Target, tRNA (adenine(22)-N(1))-methyltransferase from Intestinibacter (possibly a single domain): MLTKVPLENARKEVTRNKLQDKVDLRLGSGIEVLKENEVDEIIIAGMGGMLINNLLKANEKVAHTTEKLILQPMQAPEELRMFLYQNGYKILDEHLVREEHRLYEIIVCKYEGLEPQEIDPIYYEIGLKLIQNNDPLLNDFIENKIRINQNVLKKLEGKEGQGIEDKRAALNKKIDALNDLLNK

Starting design, a 70-residue minibinder: MKNVNIKIGEYSDVAIPVGEEDIKKDPKSIIKFLKDLFEEATKKDFSDEEAKKLAEELEKILEEAFKNLS

Predicted structure:
């Protein structure tokens, strides 16, 4: 469980970094402390994709009037993409960032009031903008996802049951789709 | 003047609005502040070494995120 940063500690860091004239700290756990036309852009980073979804849902007035959202999901990026596509957001751009042996995703989006979109499920996992941009880390990213799914398949070896067979079939289908993206 | 609100991790119970022009003039100072804040909060649950590593990851993420500002 992550510890919340108290306002007092944030004030100390503002002073230590000499940013008193540039940062106006406000108490609030989400983005609800902002008025619907007060900010132009929002960065949300270091948080799980489902939590980002919940923040955006709970604060629609602010999220829908922001010119640009820059989102970095620590996990479940596919759930974040699904939410964006189903809730009127347009994904404007996507990037991969490497830190040691992990790849992180940044998703840039804007609310445009779009109707829910039907997207091939593989593009919830591998962002279309990453493909369109030919991100230099794209192949490493896809290969890593293939390895993860292959490892899950290996853990299912020797197990039986309809639920297991359904999962095995879904994993194989995903691996096939991921391999097809590598050959493009 | 454009404002950017920054929310990092689950740690913060504060909103951090910053002027976009202030970020563009000196992004490293803003990133250092966010990194230091995140590292101190993280030390409540992690060792000093782990907190430093997580803060270094956030630094790289913020460097890339800032490139996407208008």
């Amino acid at each position: 469980m992550l510890t919340k940063v108290p306002l007092e500690n944030a004030r100390k860091e503002v002073t230590r970094n000499k940013l008193q004239d540039k940062v106006d700290l406000r108490l609030g756990s989400g983005i609800e402390v902002l008025k619907e036309n007060e900010v132009d852009e929002i960065i949300i980073a270091g948080m799980g994709g489902m939590l980002i979804n919940n923040l955006l849902k709970a604060n629609e007035k602010v999220a829908h009037t922001t010119e640009k959202l820059i989102l970095q999901p620590m996990q479940a990026p596919e759930e974040l993409r699904m939410f964006l596509y189903q809730n009127g957001y347009k994904i404007l751009d996507e990037h991969l960032v490497r830190e040691e042996h992990r790849l992180y995703e940044i998703i840039v989006c804007k609310y445009e009031g779009l109707e829910p979109q039907e997207i091939d499920p593989i593009y919830y996992e591998i962002g279309l903008k990453l493909i369109q941009n030919n991100d230099p880390l794209l192949n490493d990213f896809i290969e890593n996802k293939i390895r993860i799914n292959q490892n899950v398949l290996k853990k299912l070896e020797g197990k039986e049951g309809q639920g297991i067979e359904d999962k095995r079939a879904a994993l194989n289908k995903k691996i096939d789709a991921l391999n097809d993206l590598l050959n493009k | 003047m454009k404002n950017v609100n920054i929310k990092i991790g689950e740690y913060s119970d504060v909103a951090i609005p910053v002027g976009e022009e202030d970020i563009k003039k000196d992004p490293k100072s803003i990133i250092k502040f966010l990194k230091d804040l995140f590292e101190e909060a993280t030390k409540k649950d992690f060792s000093d070494e782990e907190a430093k590593k997580l803060a270094e990851e956030l630094e790289k993420i913020l460097e890339e995120a800032f490139k996407n500002l208008s």

The binder's first strand (N3 to K7) pairs with the target's backbone from D40 to A45, and its second (V14 to P17) runs along target D24 to G28. Its second helix lies across target V5, A10, E13 and L19, while its third reaches from target E99 and Y104 to I43 and I70. All structures and binding outcomes here are in silico predictions, and none has been measured.

## Mutant 1: N68->L

Binder N68, in the third helix, touches target I70 and V108 and hydrogen-bonds to H95 and, through its backbone, to K68. Leucine here is expected to enhance affinity greatly, and the mutant becomes the current lead. L68 keeps the backbone bond and rests against target I70 and H95, while binder L69 gains target I43 and binder E10 gains M47 and G48. This largely hydrophobic patch probably suits leucine better than an amide that is costly to strip of water.

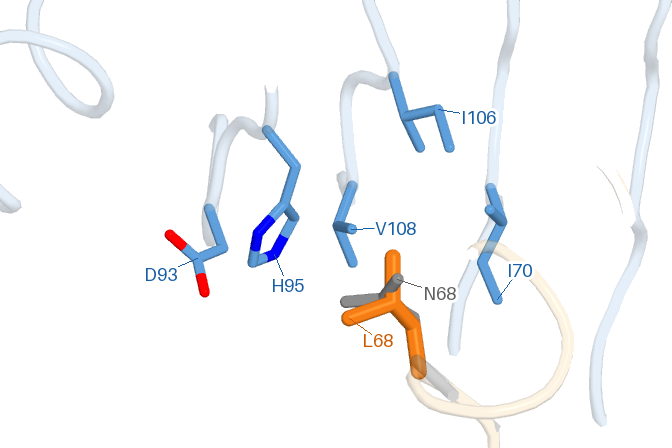
N68->L beside target I70, H95 and V108, with the old side chain gray, the new one orange and target residues blue. Dashes in these pictures mark polar contacts in a single prediction; the text follows the consensus of the predictions, so the two can differ.

## Mutant 2: N5->V

In the first strand, binder N5 contacts target L34 and V39 and pairs with the backbone of E41 and I43. Predicted binding is about the same with valine, so the lead stands. V5 keeps all these contacts, suggesting that backbone pairing matters more here than side-chain polarity.

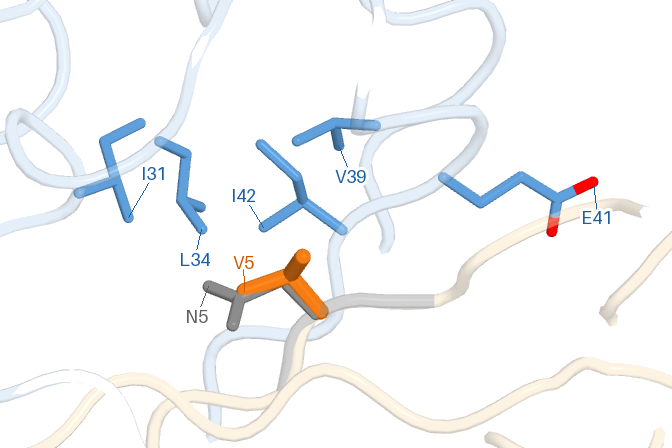
N5->V with target L34, V39 and E41.

## Mutant 3: I30->V

Binder I30, in the second helix, leans on target L19. The valine mutant is predicted to bind far worse and is dropped. V30 hardly reaches L19, and binder L58 loses target A45. The shorter side chain may leave a hydrophobic gap, though the contacts do not fully explain so large an effect.

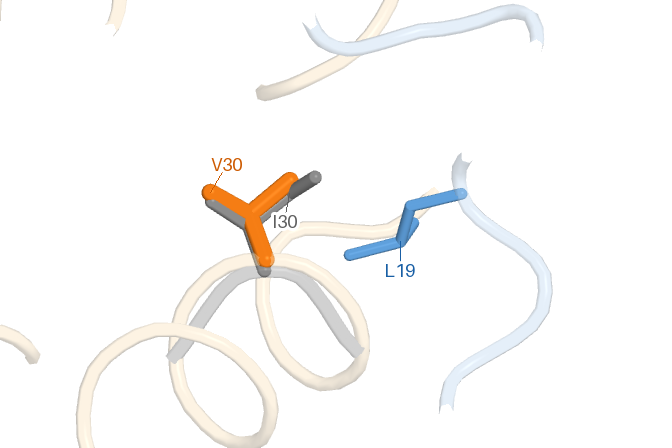
I30->V with target L19.

## Mutant 4: S70->F

The binder's C-terminal S70 hydrogen-bonds to target E41 through both backbone and side chain. Phenylalanine is expected to reduce affinity and is not kept. The backbone bond survives, but a ring now sits against E41, and binder I30 and F33 lose target L19 and V23, respectively. The carboxylate likely favors a hydroxyl partner over a bulky nonpolar one.

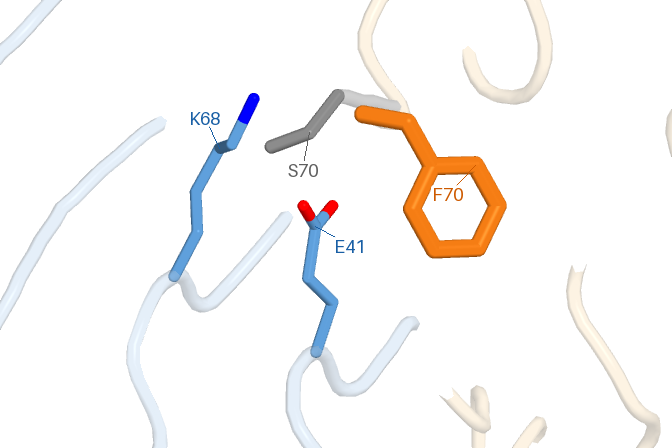
S70->F with target E41 and K68.

## Mutant 5: K7->Q and D13->E

Binder K7 pairs with target I43 and A45, touches I44 and M47, and hydrogen-bonds to the S29 backbone. Binder D13, in the loop between the strands, touches target K4 and pairs with G28. The double mutant is predicted to bind better and becomes the current lead.

Q7 gives up only the S29 bond. E13 trades target K4 for P6, keeps G28, and adds bonds to the backbone of V5 and L7. Binder E10 and Y11 also form backbone bonds with target T3. Closer pairing with the target's N-terminal segment may explain the gain, but neither mutation can be credited alone.

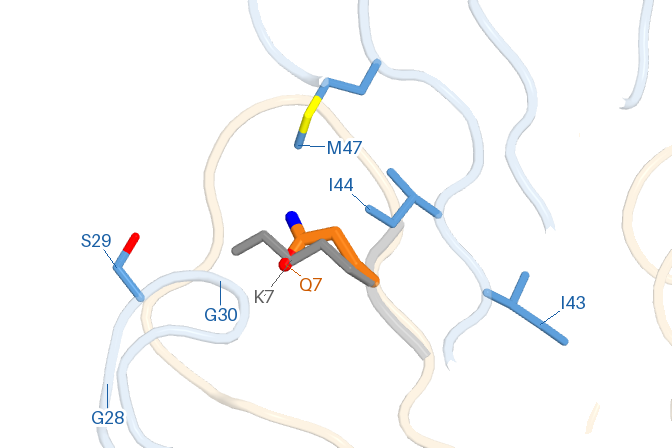
K7->Q with target S29, I43, I44 and M47.

## Mutant 6: N3->Y and Y11->E

Binder N3, in the first strand, touches target V39 and bonds to D40 and E41 through its backbone. Binder Y11, in the loop, pairs with target T3 and V5 and lies against K4. Expected affinity is essentially unchanged, and neither mutation is kept. Both positions retain their contacts, and E11 adds a salt bridge to target K4, while binder I6 loses target I43. The preserved backbone bonds probably do most of the work.

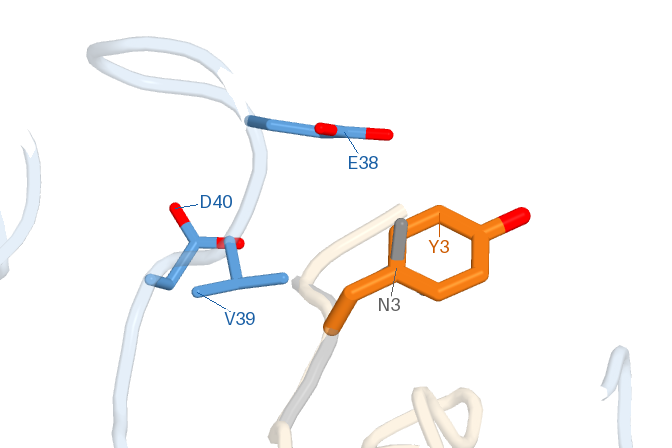
N3->Y with target V39 and D40.

## Mutant 7: E57->A

On the third helix, binder E57 contacts target E99 and Y104 and hydrogen-bonds to the tyrosine. Alanine is predicted to bind about as well, leaving the lead in place. A57 touches both residues without the bond, and binder K60 and I61 gain target E99 and I106, respectively. The bond may be dispensable, or offset by removing an acid beside E99.

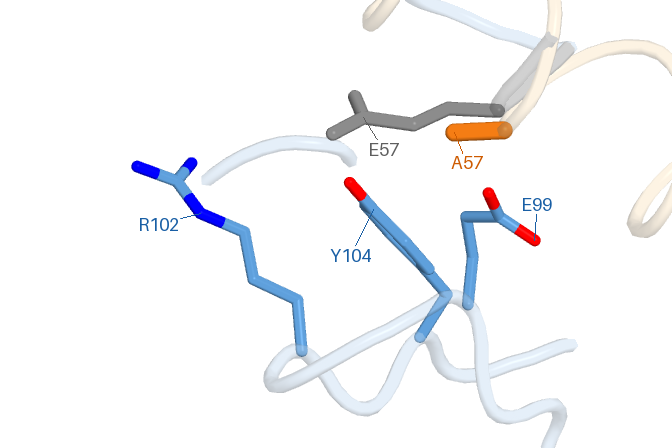
E57->A with target E99 and Y104.

## Mutant 8: P17->I

Binder P17, in the second strand, sits against target D24 and R26. Isoleucine is expected to enhance affinity, making this mutant the current lead. I17 pairs with the backbone of target D24, keeps R26, and reaches L34 and V39. Proline has no backbone NH to donate, so the mutation plausibly extends the strand pairing while also covering hydrophobic surface.

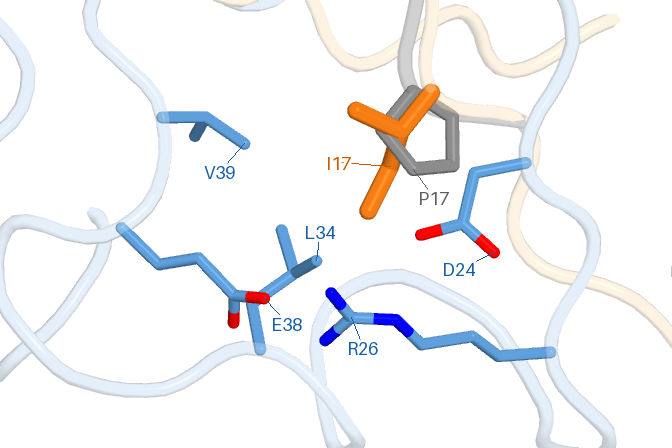
P17->I with target D24, R26, L34 and V39.

## Mutant 9: N3->K

Binder N3 still touches target V39 and makes backbone bonds to D40 and E41. Lysine makes no clear difference to predicted binding and is set aside. K3 has the same contacts and forms no salt bridge with the nearby acids. As with tyrosine, the position seems to contribute mainly its backbone.

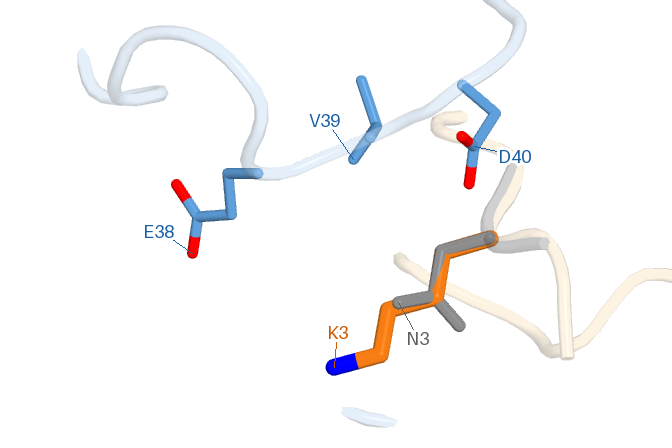
N3->K with target E38, V39 and D40.

## Mutant 10: L37->H

Binder L37, in the second helix, meets target V5, N9, A10 and E13. With histidine, expected affinity stays about level, and the lead is unchanged. H37 retains only A10, while binder E13 and V14 gain target L2 and P6, respectively. These may compensate, but the contacts leave the tolerance largely unexplained.

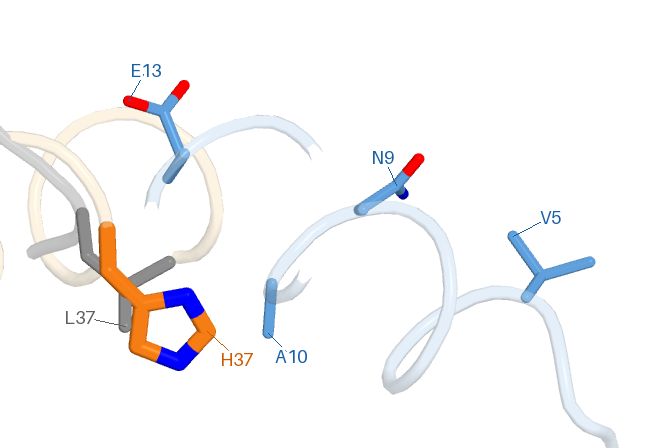
L37->H with target V5, N9, A10 and E13.

## Mutant 11: E40->N

Further along that helix, binder E40 only grazes target E13. The asparagine mutant is predicted to bind much like the current lead and is not adopted. N40 hydrogen-bonds to target E13, while binder L68 loses target V108. A bond at the interface's edge probably gains little over bonding to water.

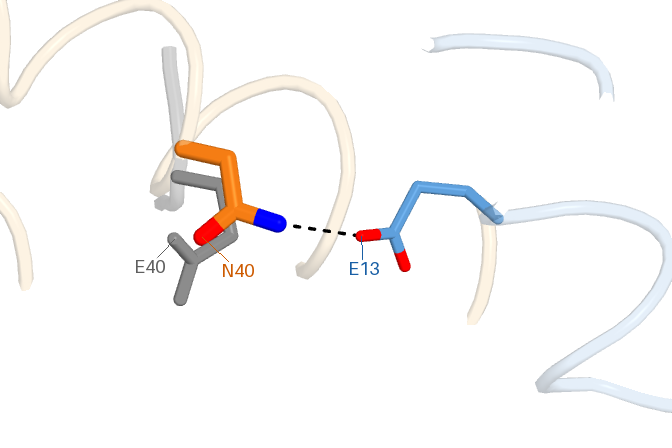
E40->N with target E13.

## Mutant 12: V18->I and S29->K

Binder V18, in the second strand, makes marginal contact with target K22 and V23, as binder S29, in the second helix, does with target L19. Together the mutations leave expected affinity about where it was, so neither is kept. I18 reaches V23, K29 reaches L19, and binder D22 forms a salt bridge with target K22. Losses between binder V14 and target L25, and binder K60 and target V97, may offset these gains.

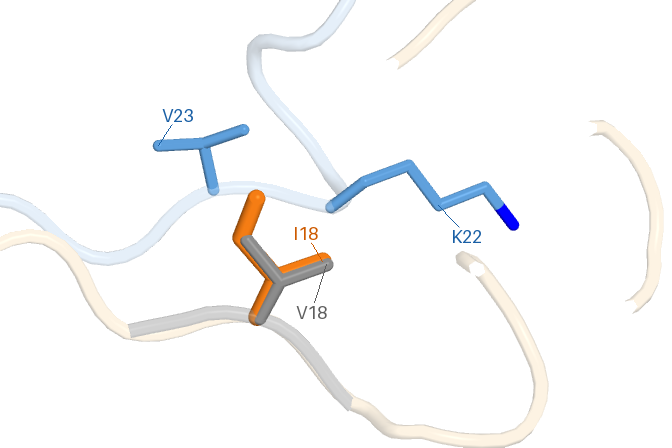
V18->I with target K22 and V23.

## Mutant 13: V18->I

The mutation of binder V18, which just brushes target K22 and V23, is now made alone. Predicted binding is about unchanged, and the lead stays. I18 again meets target V23, while binder L68 loses target V108. The extra carbon apparently buries too little to matter.

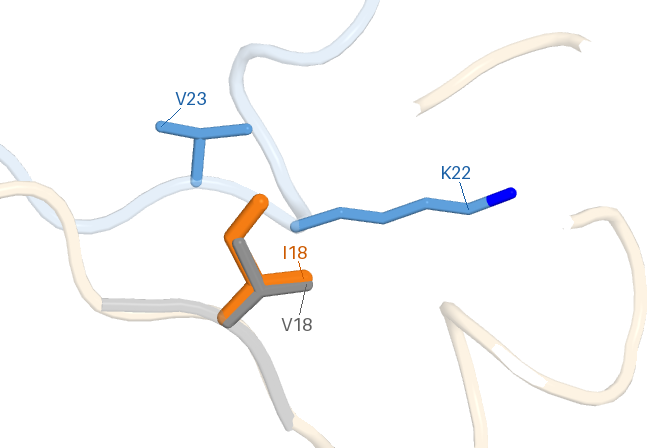
V18->I with target K22 and V23.

## Mutant 14: I8->V

Binder I8, in the first strand, has only faint contact with target V5 and A45. Valine is expected to have little effect on affinity and is not carried forward. V8 still skims A45, while binder S12 gains target S29 and binder L37 loses target V5 and E13. A side chain so lightly engaged can evidently be shortened at little cost.

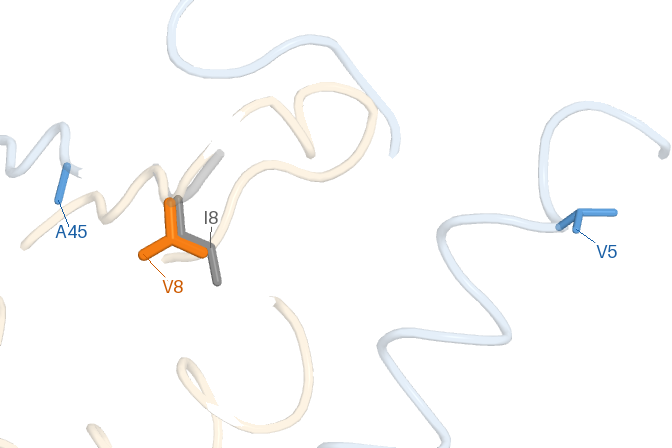
I8->V with target V5 and A45.

## Mutant 15: S29->K

Binder S29, at the fringe of target L19, is now mutated by itself. Lysine is predicted to bind about equally well, so the lead holds. K29 lies against L19, and the salt bridge from binder D22 to target K22 reappears. Both are probably too exposed to add much.

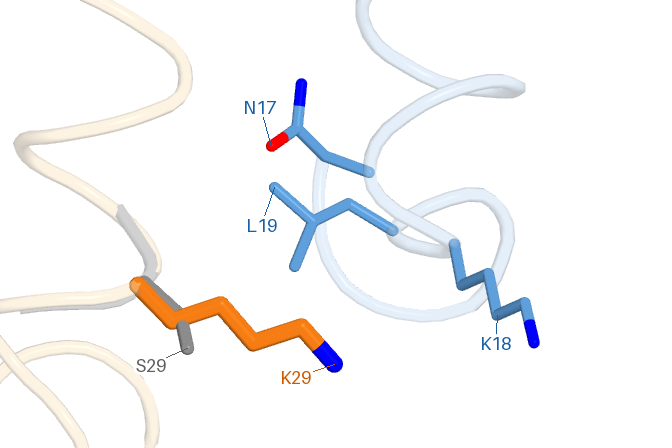
S29->K with target N17, K18 and L19.

## Mutant 16: D26->E

Binder D26, in a loop, has no consistent contact with the target. Glutamate leaves expected affinity much the same and is not kept. E26 forms a salt bridge with target K22, but binder E10, I17 and L37 lose target G48, R26 and V5, respectively. The surface ion pair may be weak or cancelled by these shifts.

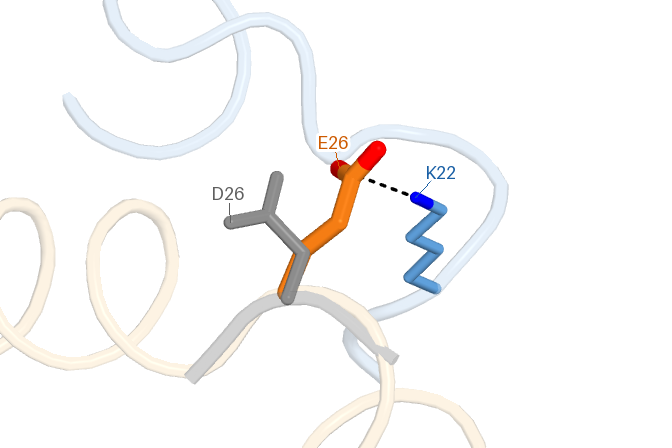
D26->E with target K22.

## The final design

The best design overall is mutant 8, which carries N68->L, K7->Q, D13->E and P17->I. It is predicted to bind far better than the start, with a confidently modelled interface.

Final sequence: MKNVNIQIGEYSEVAIIVGEEDIKKDPKSIIKFLKDLFEEATKKDFSDEEAKKLAEELEKILEEAFKLLS

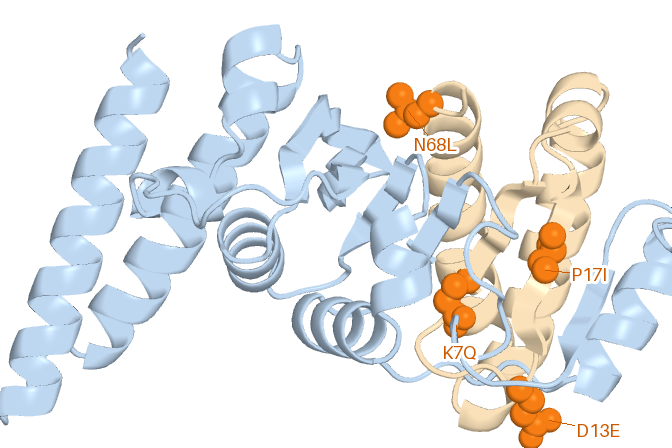
The final complex, with the target pale blue, the binder pale orange and side chains that differ from the start as orange spheres.

## What this target wants

The predictions favor extensive backbone pairing: binder positions 3 to 9 along target D40 to A45, the following loop along target T3 to L7, and binder 13 to 17 along target G28 to D24. Positions 3 and 5 tolerate other side chains, and Q7 and E13 are favored as a pair. At 17, a hydrophobic residue with a free backbone NH, able to reach target L34 and V39, is preferred to proline.

The modelled interface also favors leucine over asparagine at binder 68, against target I70, H95 and V108. It favors isoleucine at 30, long enough to reach target L19, and a small hydrogen-bonding residue at 70 for target E41. Shortening 30 or putting an aromatic ring at 70 is best avoided. Extra peripheral contacts, including salt bridges to target K4 and K22, bring no clear predicted gain.